The target is Uncultured bacterium extrachromosomal DNA RGI02237.

Target sequence: MDQFVSQLQAHFDDLLTNGREIAVQVRIFDDGSGMSFEEEYDGIELSEIIDNWMNENTVNHRYSLQTATENRLNFTQVRIPLYDERGRAMDAKRFVNQLRKYLRAEPYKLTTKDSTRGLGMGIIVIGEK

Starting minibinder sequence: DNEEEEIRRILLKLIRGLERAFGGDGSYYERAKKAKSNEEIADIVFEFAMKVAHRMYPEDKEERLEFVKRLLQ

Predicted structure:
Amino acid sequence: MDQFVSQLQAHFDDLLTNGREIAVQVRIFDDGSGMSFEEEYDGIELSEIIDNWMNENTVNHRYSLQTATENRLNFTQVRIPLYDERGRAMDAKRFVNQLRKYLRAEPYKLTTKDSTRGLGMGIIVIGEK
Amino acid sequence: DNEEEEIRRILLKLIRGLERAFGGDGSYYERAKKAKSNEEIADIVFEFAMKVAHRMYPEDKEERLEFVKRLLQ
């Protein structure tokens, strides 16, 4: 019982210090165009653009790009803020919605849709109408 | 005699008590009952605490974090 209390407190302290942990998957819709994360915007590959965004929007820059292919990026152990700018609890859905809006805005203007898988995974699909 | 099940009962009592104390509608307790692990229940408890803290200290992030810390000790 004492060990349970200690583990629970350590878990809450981790969340308070390091943010909530989620996974994020970014995919490119297969429409036959051959689009890939190697597409460049002002000389920067889309994969790097997304990785830079993850670096700038995670708590203490904590995340891991576990796998990357020409049409999939799998981020794990992604530490997100406790609250969004409106003071609502941040979750996987809100976090990937922020990335979706970033990719839809100037200068990228990418067609994006977001979804979730359970409570701990956010998904973005690029190029789906 | 299952230590995991005893922990589950403690966490469920905690979220139910918190919702009663802070005027929740029971939805967090219902989510917690359907959770598949004690880690998930703990995350639900943490989420409710964050919601209450935001309601009490809407403009003071440091007070919110201190409130959550004290509430969940």
């Amino acid at each position: 019982m004492d060990q349970f209390v200690s583990q629970l407190q350590a878990h809450f302290d981790d969340l308070l210090t390091n943010g909530r942990e989620i996974a994020v998957q970014v995919r490119i819709f297969d429409d036959g165009s051959g689009m890939s994360f190697e597409e460049e915007y002002d000389g920067i590959e889309l994969s790097e653009i997304i990785d830079n965004w993850m670096n700038e929007n995670t708590v203490n820059h904590r995340y891991s790009l576990q796998t990357a292919t020409e049409n999939r990026l799998n981020f794990t152990q992604v530490r997100i803020p406790l609250y969004d700018e409106r003071g609502r609890a941040m979750d996987a859905k809100r976090f990937v919605n922020q990335l979706r809006k970033y990719l839809r805005a100037e200068p990228y203007k990418l067609t994006t849709k977001d979804s979730t898988r359970g409570l701990g995974m956010g998904i973005i699909v690029i190029g789906e109408k | 005699d299952n230590e995991e099940e005893e922990i589950r009962r403690i966490l469920l009592k905690l979220i139910r008590g918190l919702e009663r104390a802070f005027g929740g509608d029971g939805s967090y307790y219902e989510r917690a009952k359907k959770a598949k692990s004690n880690e998930e229940i703990a995350d639900i408890v943490f989420e409710f605490a964050m919601k209450v803290a935001h309601r009490m200290y809407p403009e003071d992030k440091e007070e919110r974090l201190e409130f959550v810390k004290r509430l969940l000790q």

All structures and binding effects here are computed rather than measured, and may be mistaken.

Q: With the starting design as the reference, how do leucine in place of Phe46 and glutamate in place of Met50 affect predicted recognition of the target?

A: Predicted recognition suffers, so the reference stays. On binder helix 3, Phe46 rests against target Phe12, Leu15, Leu16 and Leu82. Binder Met50 meets target Arg20, Leu82 and Tyr83, with a backbone hydrogen bond to the last. The variant has no reliably modelled placement. Losing a ring and adding a charge probably suit this largely hydrophobic surface poorly, though the two effects cannot be separated.

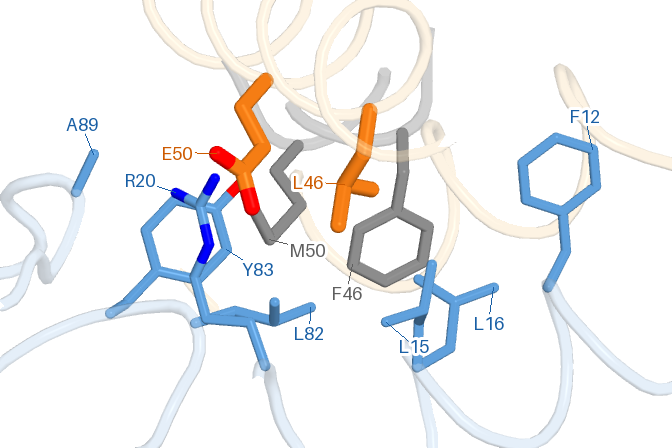
Leucine in place of Phe46 and glutamate in place of Met50, with old side chains gray, new ones orange and target residues, including Phe12 and Tyr83, blue. Here and below, any dashes link polar atoms that lie close in one sampled model; the text follows the consensus of the predictions, so the two can differ.

Q: Is weaker binding expected with methionine in place of Phe46, tyrosine in place of Phe48 and aspartate in place of Met50?

A: Yes, weaker binding is predicted, and the edits are dropped. Binder Phe48, also on helix 3, has no consistent target contact to lose. The variant's position is uncertain, but the likelier causes are again the missing ring at 46 and an acid facing nonpolar groups at 50.

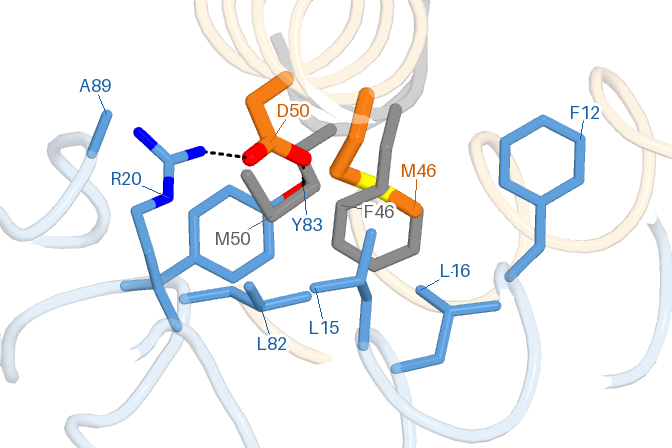
Methionine in place of Phe46 and aspartate in place of Met50, with target Phe12, Leu82 and Tyr83.

Q: Does glutamine in place of His54 enhance predicted binding?

A: Yes, it enhances predicted binding, and this design becomes the reference. On binder helix 3, histidine lies against target Gly87, whereas glutamine lies against target Tyr83. The flexible amide side chain may find more surface on a tyrosine than the histidine finds on a glycine.

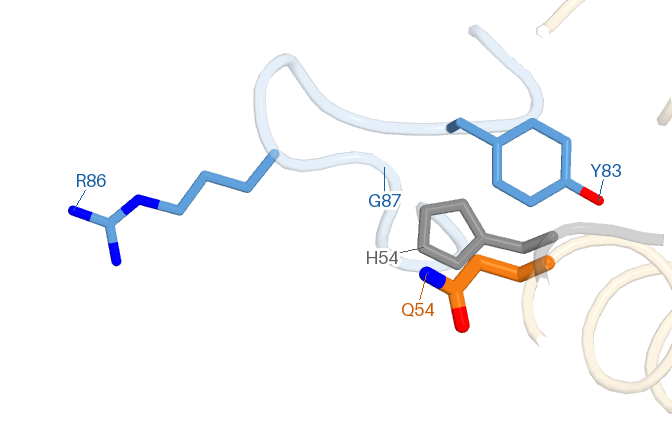
Glutamine in place of His54, with target Tyr83, Arg86 and Gly87.

Q: Quick check on tyrosine in place of Ile10 and isoleucine in place of Val68: gain, loss, or wash?

A: A large predicted gain, and both edits enter the reference. On binder helix 1, Tyr10 keeps the contact with target Met1 and adds Phe4. On helix 4, Ile68 meets target Leu16 as valine does. Binder Val45, Met50 and Leu65 also gain contacts with target Phe12, Ala89 and Leu16, respectively. The larger side chains plausibly fill the interface better, but neither can be credited alone.

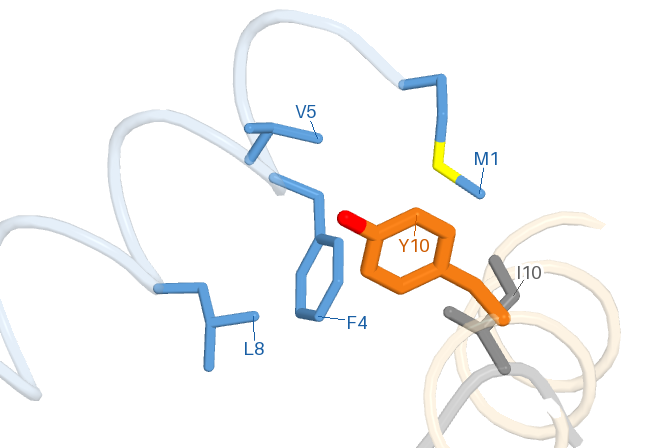
Tyrosine in place of Ile10, with target Met1, Phe4, Val5 and Leu8.

Q: What is the net effect on predicted binding of leucine in place of Gln73?

A: Essentially no net effect is predicted, so Gln73 stays. At the binder's tip, glutamine only grazes target Gln9. Leucine lies against target Gln9 and Asp13 and makes a backbone hydrogen bond to Gln9, but binder Leu65 loses target Leu16. These changes may offset each other.

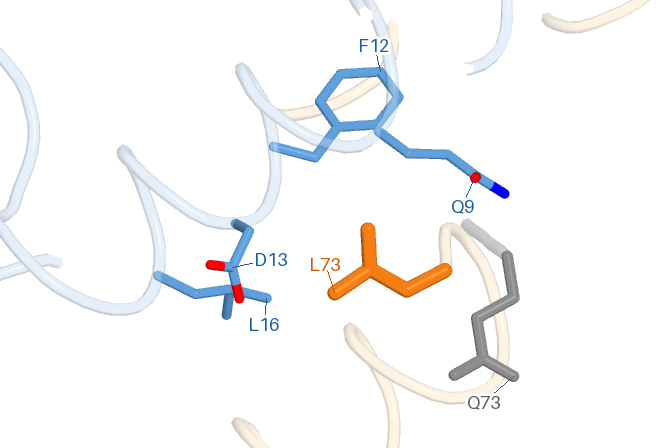
Leucine in place of Gln73, with target Gln9 and Asp13.

Q: Could you help me understand how serine in place of Phe46 and glutamine in place of Glu47 affect recognition?

A: Predicted recognition suffers greatly, and the reference holds. No dependable bound arrangement emerges. Small, polar serine cannot cover the hydrophobic patch around target Phe12, and neutral glutamine cannot reproduce the salt bridge from binder Glu47 to target Arg20. Either loss on helix 3 could contribute.

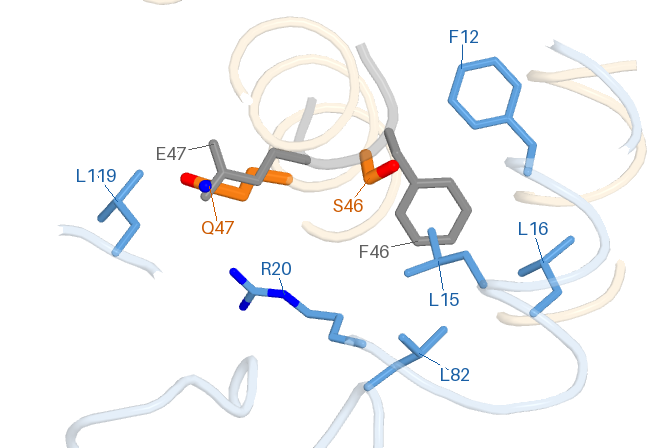
Serine in place of Phe46 and glutamine in place of Glu47, with target Phe12, Leu15 and Arg20.

Q: Would weaker binding be expected with serine in place of Tyr10, valine in place of Leu11 and tyrosine in place of Leu65?

A: Yes, much weaker binding is expected, and none is kept. Binder position 10 gives up target Met1 and Phe4, position 11 gives up target Phe4 and Leu8, and binder Glu6 also loses Met1. On helix 4, Tyr65 keeps target Leu16 and adds Leu82 and Tyr83, which apparently cannot make up for the shortened side chains on helix 1.

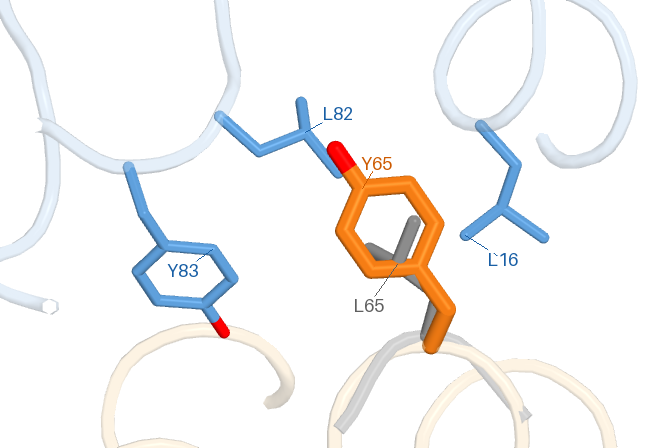
Tyrosine in place of Leu65, with target Leu16, Leu82 and Tyr83.

Q: Does a design with tyrosine in place of Phe46 and histidine in place of both Leu72 and Gln73 enhance predicted binding?

A: No, it sharply reduces predicted binding and is set aside. In the reference, Leu72 on binder helix 4 contacts target Phe12 and makes a backbone hydrogen bond to target Gln9. The variant cannot be placed with confidence. Its edits at 46 and 72 both bring polar groups to the Phe12 patch, where burying them may be costly.

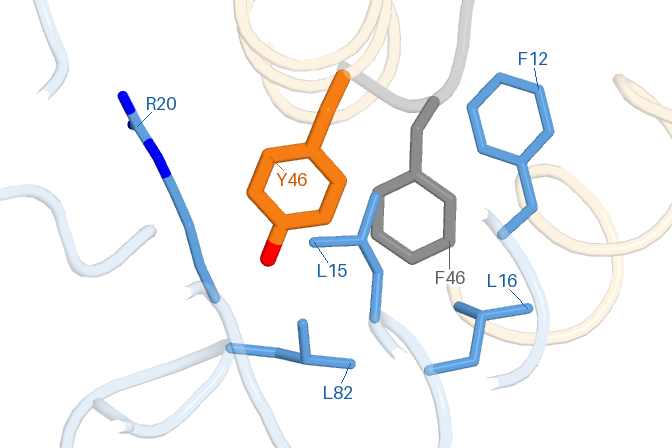
Tyrosine in place of Phe46, with target Phe12, Leu15, Leu16 and Leu82.

Q: Valine in place of Tyr10, valine in place of Leu65 and tyrosine in place of Lys69: gain, loss, or wash?

A: A predicted loss, leaving the reference unchanged. Binder Val10 loses target Met1 and only brushes Phe4, while binder Val65 scarcely reaches target Leu16. Tyr69 on helix 4 meets that leucine just as lysine does. The valines are hydrophobic but seem too short for these positions.

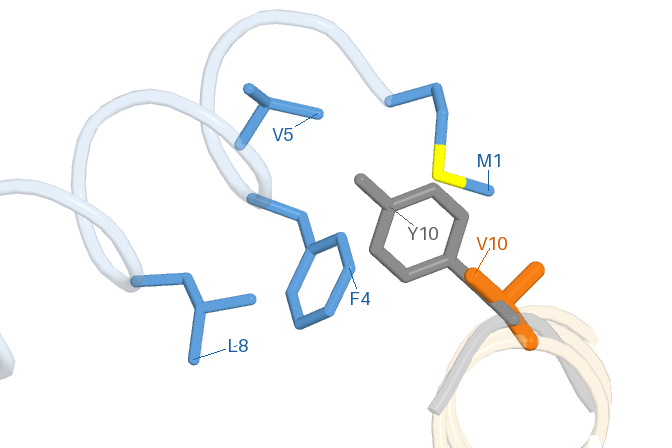
Valine in place of Tyr10, with target Met1 and Phe4.

Q: What is the net effect of proline in place of Asp43 and methionine in place of Arg64?

A: A large net loss in predicted binding, so both are discarded. In the reference, Asp43 on helix 3 hydrogen bonds to target His11, and Arg64 on helix 4 leans on target Tyr83. The variant yields no trustworthy complex. Proline cannot make that side-chain bond and may distort the helix, while methionine removes a positive charge beside an aromatic ring.

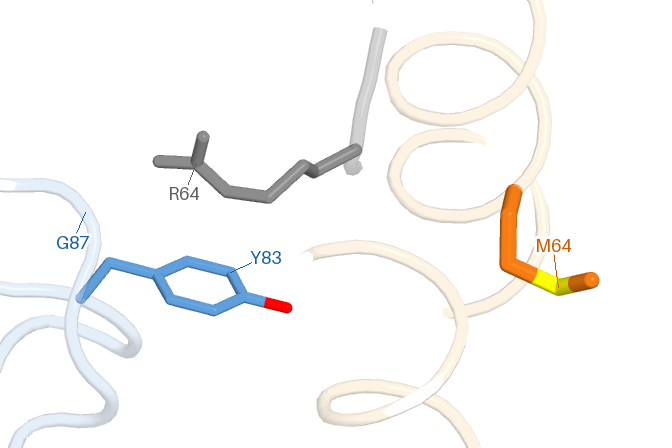
Methionine in place of Arg64, overlaid on the earlier design's pose, with target Tyr83 and Gly87.

Q: How is recognition affected by asparagine in place of Asp43 and lysine in place of Arg64?

A: Predicted recognition looks essentially the same, and the reference stays. Binder Asn43 preserves the hydrogen bond to target His11, and binder Lys64 still rests on target Tyr83. This suggests that position 43 can do without a charge, and that either long, positive side chain serves at 64.

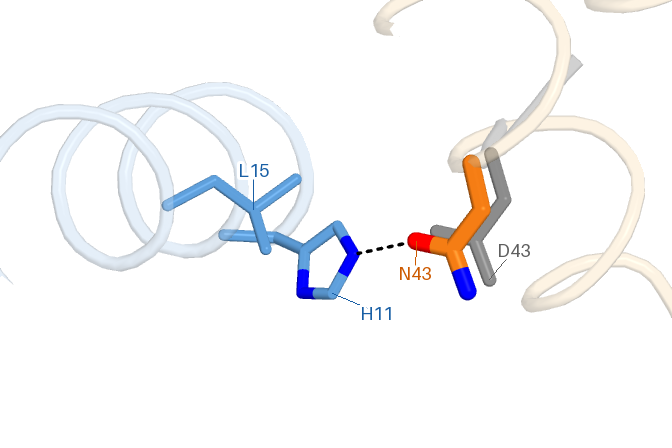
Asparagine in place of Asp43, with target His11 and Leu15.

Q: Is weaker binding expected with glutamine in place of Leu72?

A: Yes, far weaker binding is predicted, so leucine remains. Glutamine retains the contact with target Phe12 and the backbone bond to target Gln9, and even adds a hydrogen bond to target Asp13. However, binder Leu11 loses target Leu8, and binder Lys69 loses target Leu16. The extra bond apparently does not repay the loosened packing and the polar group beside Phe12.

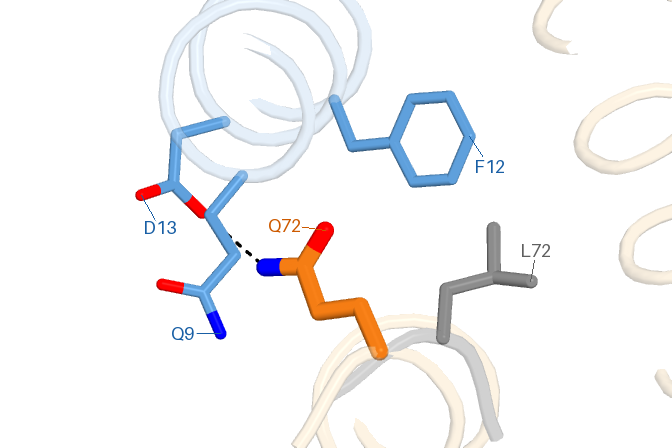
Glutamine in place of Leu72, with target Gln9, Phe12 and Asp13.

Q: Do tyrosine in place of Leu11, leucine in place of Met50 and arginine in place of Gln54 enhance predicted binding?

A: No, they greatly reduce predicted binding and are not carried forward. Binder Tyr11 keeps target Leu8 but trades Phe4 for Phe12. Binder Leu50 retains methionine's contacts, and Arg54 firms up faint contacts with target Tyr83 and Gly87, hydrogen bonding to the glycine's backbone.

Elsewhere, binder Tyr10 gains target Leu8, binder Glu40 gains target Leu119, and binder Asp43 swaps its bond to target His11 for a salt bridge with Arg20. Binder Glu6 and Leu65 lose target Met1 and Leu16, respectively. Such scattered changes suggest a shifted fit, but do not single out a cause.

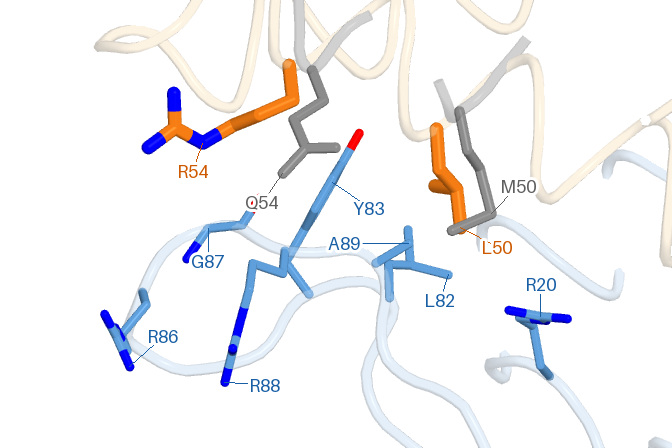
Leucine in place of Met50 and arginine in place of Gln54, with target Leu82, Tyr83, Gly87 and Ala89.

Q: Quick check on leucine in place of Ile7 and arginine in place of Leu65: gain, loss, or wash?

A: A predicted loss, and neither is kept. Leu7 on binder helix 1 still meets target Phe4, but binder Arg65 only skims target Leu16. Binder Leu11 and Val45 lose target Phe4 and Phe12, respectively, while binder Tyr10 and Ala42 gain target Leu8 and Phe12. Poorer hydrophobic cover of Leu16 is a plausible cause, though the edit at 7 may contribute.

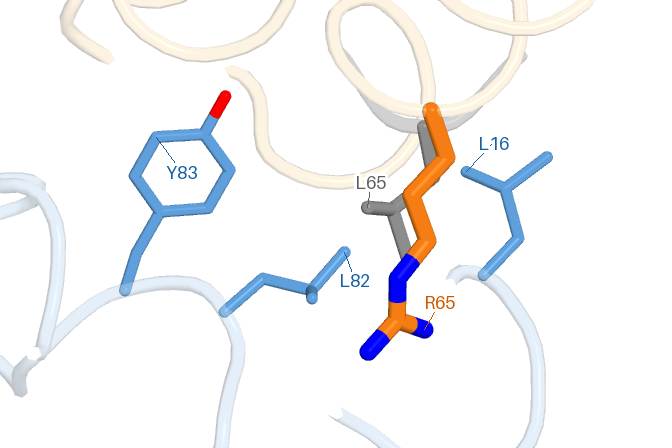
Arginine in place of Leu65, with target Leu16, Leu82 and Tyr83.

Q: What is the net effect of giving the reference phenylalanine in place of Arg64?

A: A large net loss in predicted binding, so arginine stays. Arginine lies against target Tyr83, whereas the variant has no convincing placement from which to read contacts. Since lysine is tolerated and the methionine design fares badly, a flexible, positive side chain seems to matter here, perhaps through attraction to the tyrosine ring.

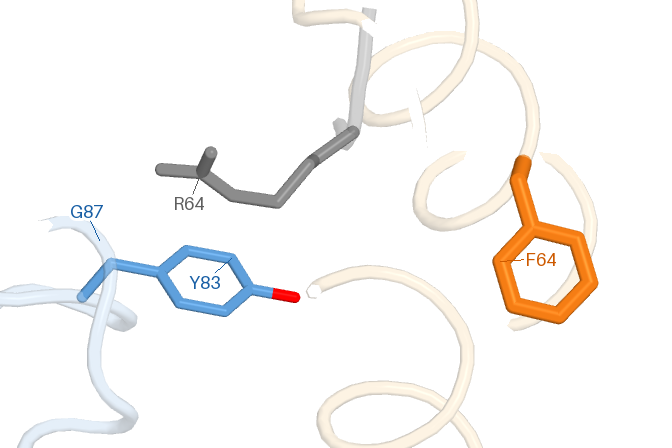
Phenylalanine in place of Arg64, overlaid on the earlier design's pose, with target Tyr83 and Gly87.

Q: Could you explain the effect on recognition of methionine in place of Leu14, asparagine in place of Asp43 and arginine in place of Lys69?

A: Predicted recognition improves, and all three join the reference. On binder helix 1, Leu14 has no lasting target contact, while methionine lightly touches target Leu8 and Phe12. Binder Asn43 keeps the bond to target His11, binder Arg69 keeps the contact with target Leu16, and binder Phe46 gains target Arg20. These modest changes do not clearly explain the gain or show which edit supplies it.

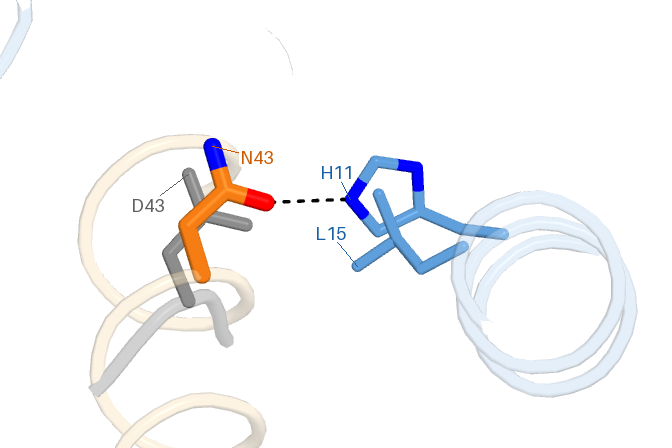
Asparagine in place of Asp43, shown beside target His11 and Leu15.

Q: Would weaker binding be expected with alanine in place of Lys61 and glutamate in place of Phe67?

A: Yes, much weaker binding is expected, and both edits are dropped. Neither original residue on binder helix 4 steadily touches the target, and the variant's placement is unresolved, so contacts offer no explanation. Phe67 may support the binder's own core, which a charge could unsettle.

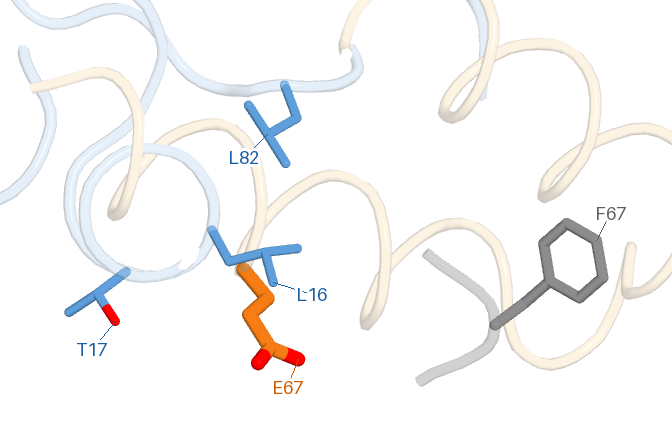
Glutamate in place of Phe67, overlaid on the earlier design's pose, with target Leu16, Thr17 and Leu82.

The best design overall carries Tyr10, Met14, Asn43, Gln54, Ile68 and Arg69. It is predicted to bind far better than the starting design, and its interface is modelled with confidence.

Final sequence: DNEEEEIRRYLLKMIRGLERAFGGDGSYYERAKKAKSNEEIANIVFEFAMKVAQRMYPEDKEERLEFIRRLLQ

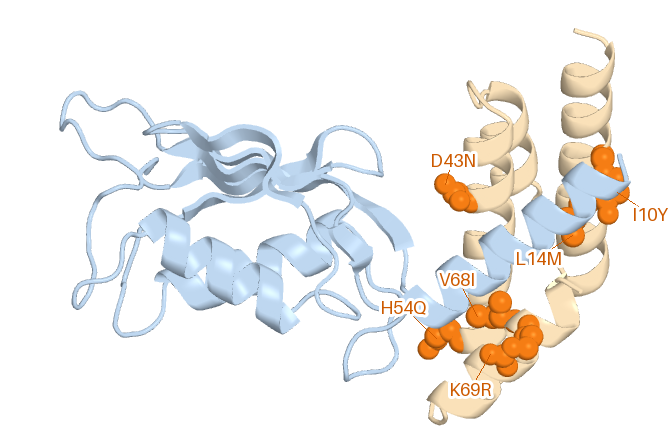
The whole final complex, with the target pale blue, the binder pale orange and side chains that differ from the start as orange spheres.

The predictions favor a binder that covers the target's hydrophobic patch of Phe12, Leu15, Leu16 and Leu82 with well-fitting nonpolar side chains: phenylalanine at 46, supported by Val45, Met50, Leu65, Ile68 and Leu72. On helix 1, they favor Ile7, Tyr10 and Leu11, which together reach target Met1, Phe4 and Leu8. Around these, they favor a hydrogen-bonding residue at 43 for target His11, glutamate at 47 for target Arg20, and glutamine at 54 plus arginine or lysine at 64 for target Tyr83.

The clearest things to avoid, each seen as a single edit, are polar glutamine at 72 and phenylalanine at 64. Combined edits also argue against replacing binder Phe46, shortening 10 or 11, placing acids at 50 or 67, putting proline at 43, and using valine or arginine at 65. Added contacts are not enough in these predictions when existing hydrophobic packing is lost along the way.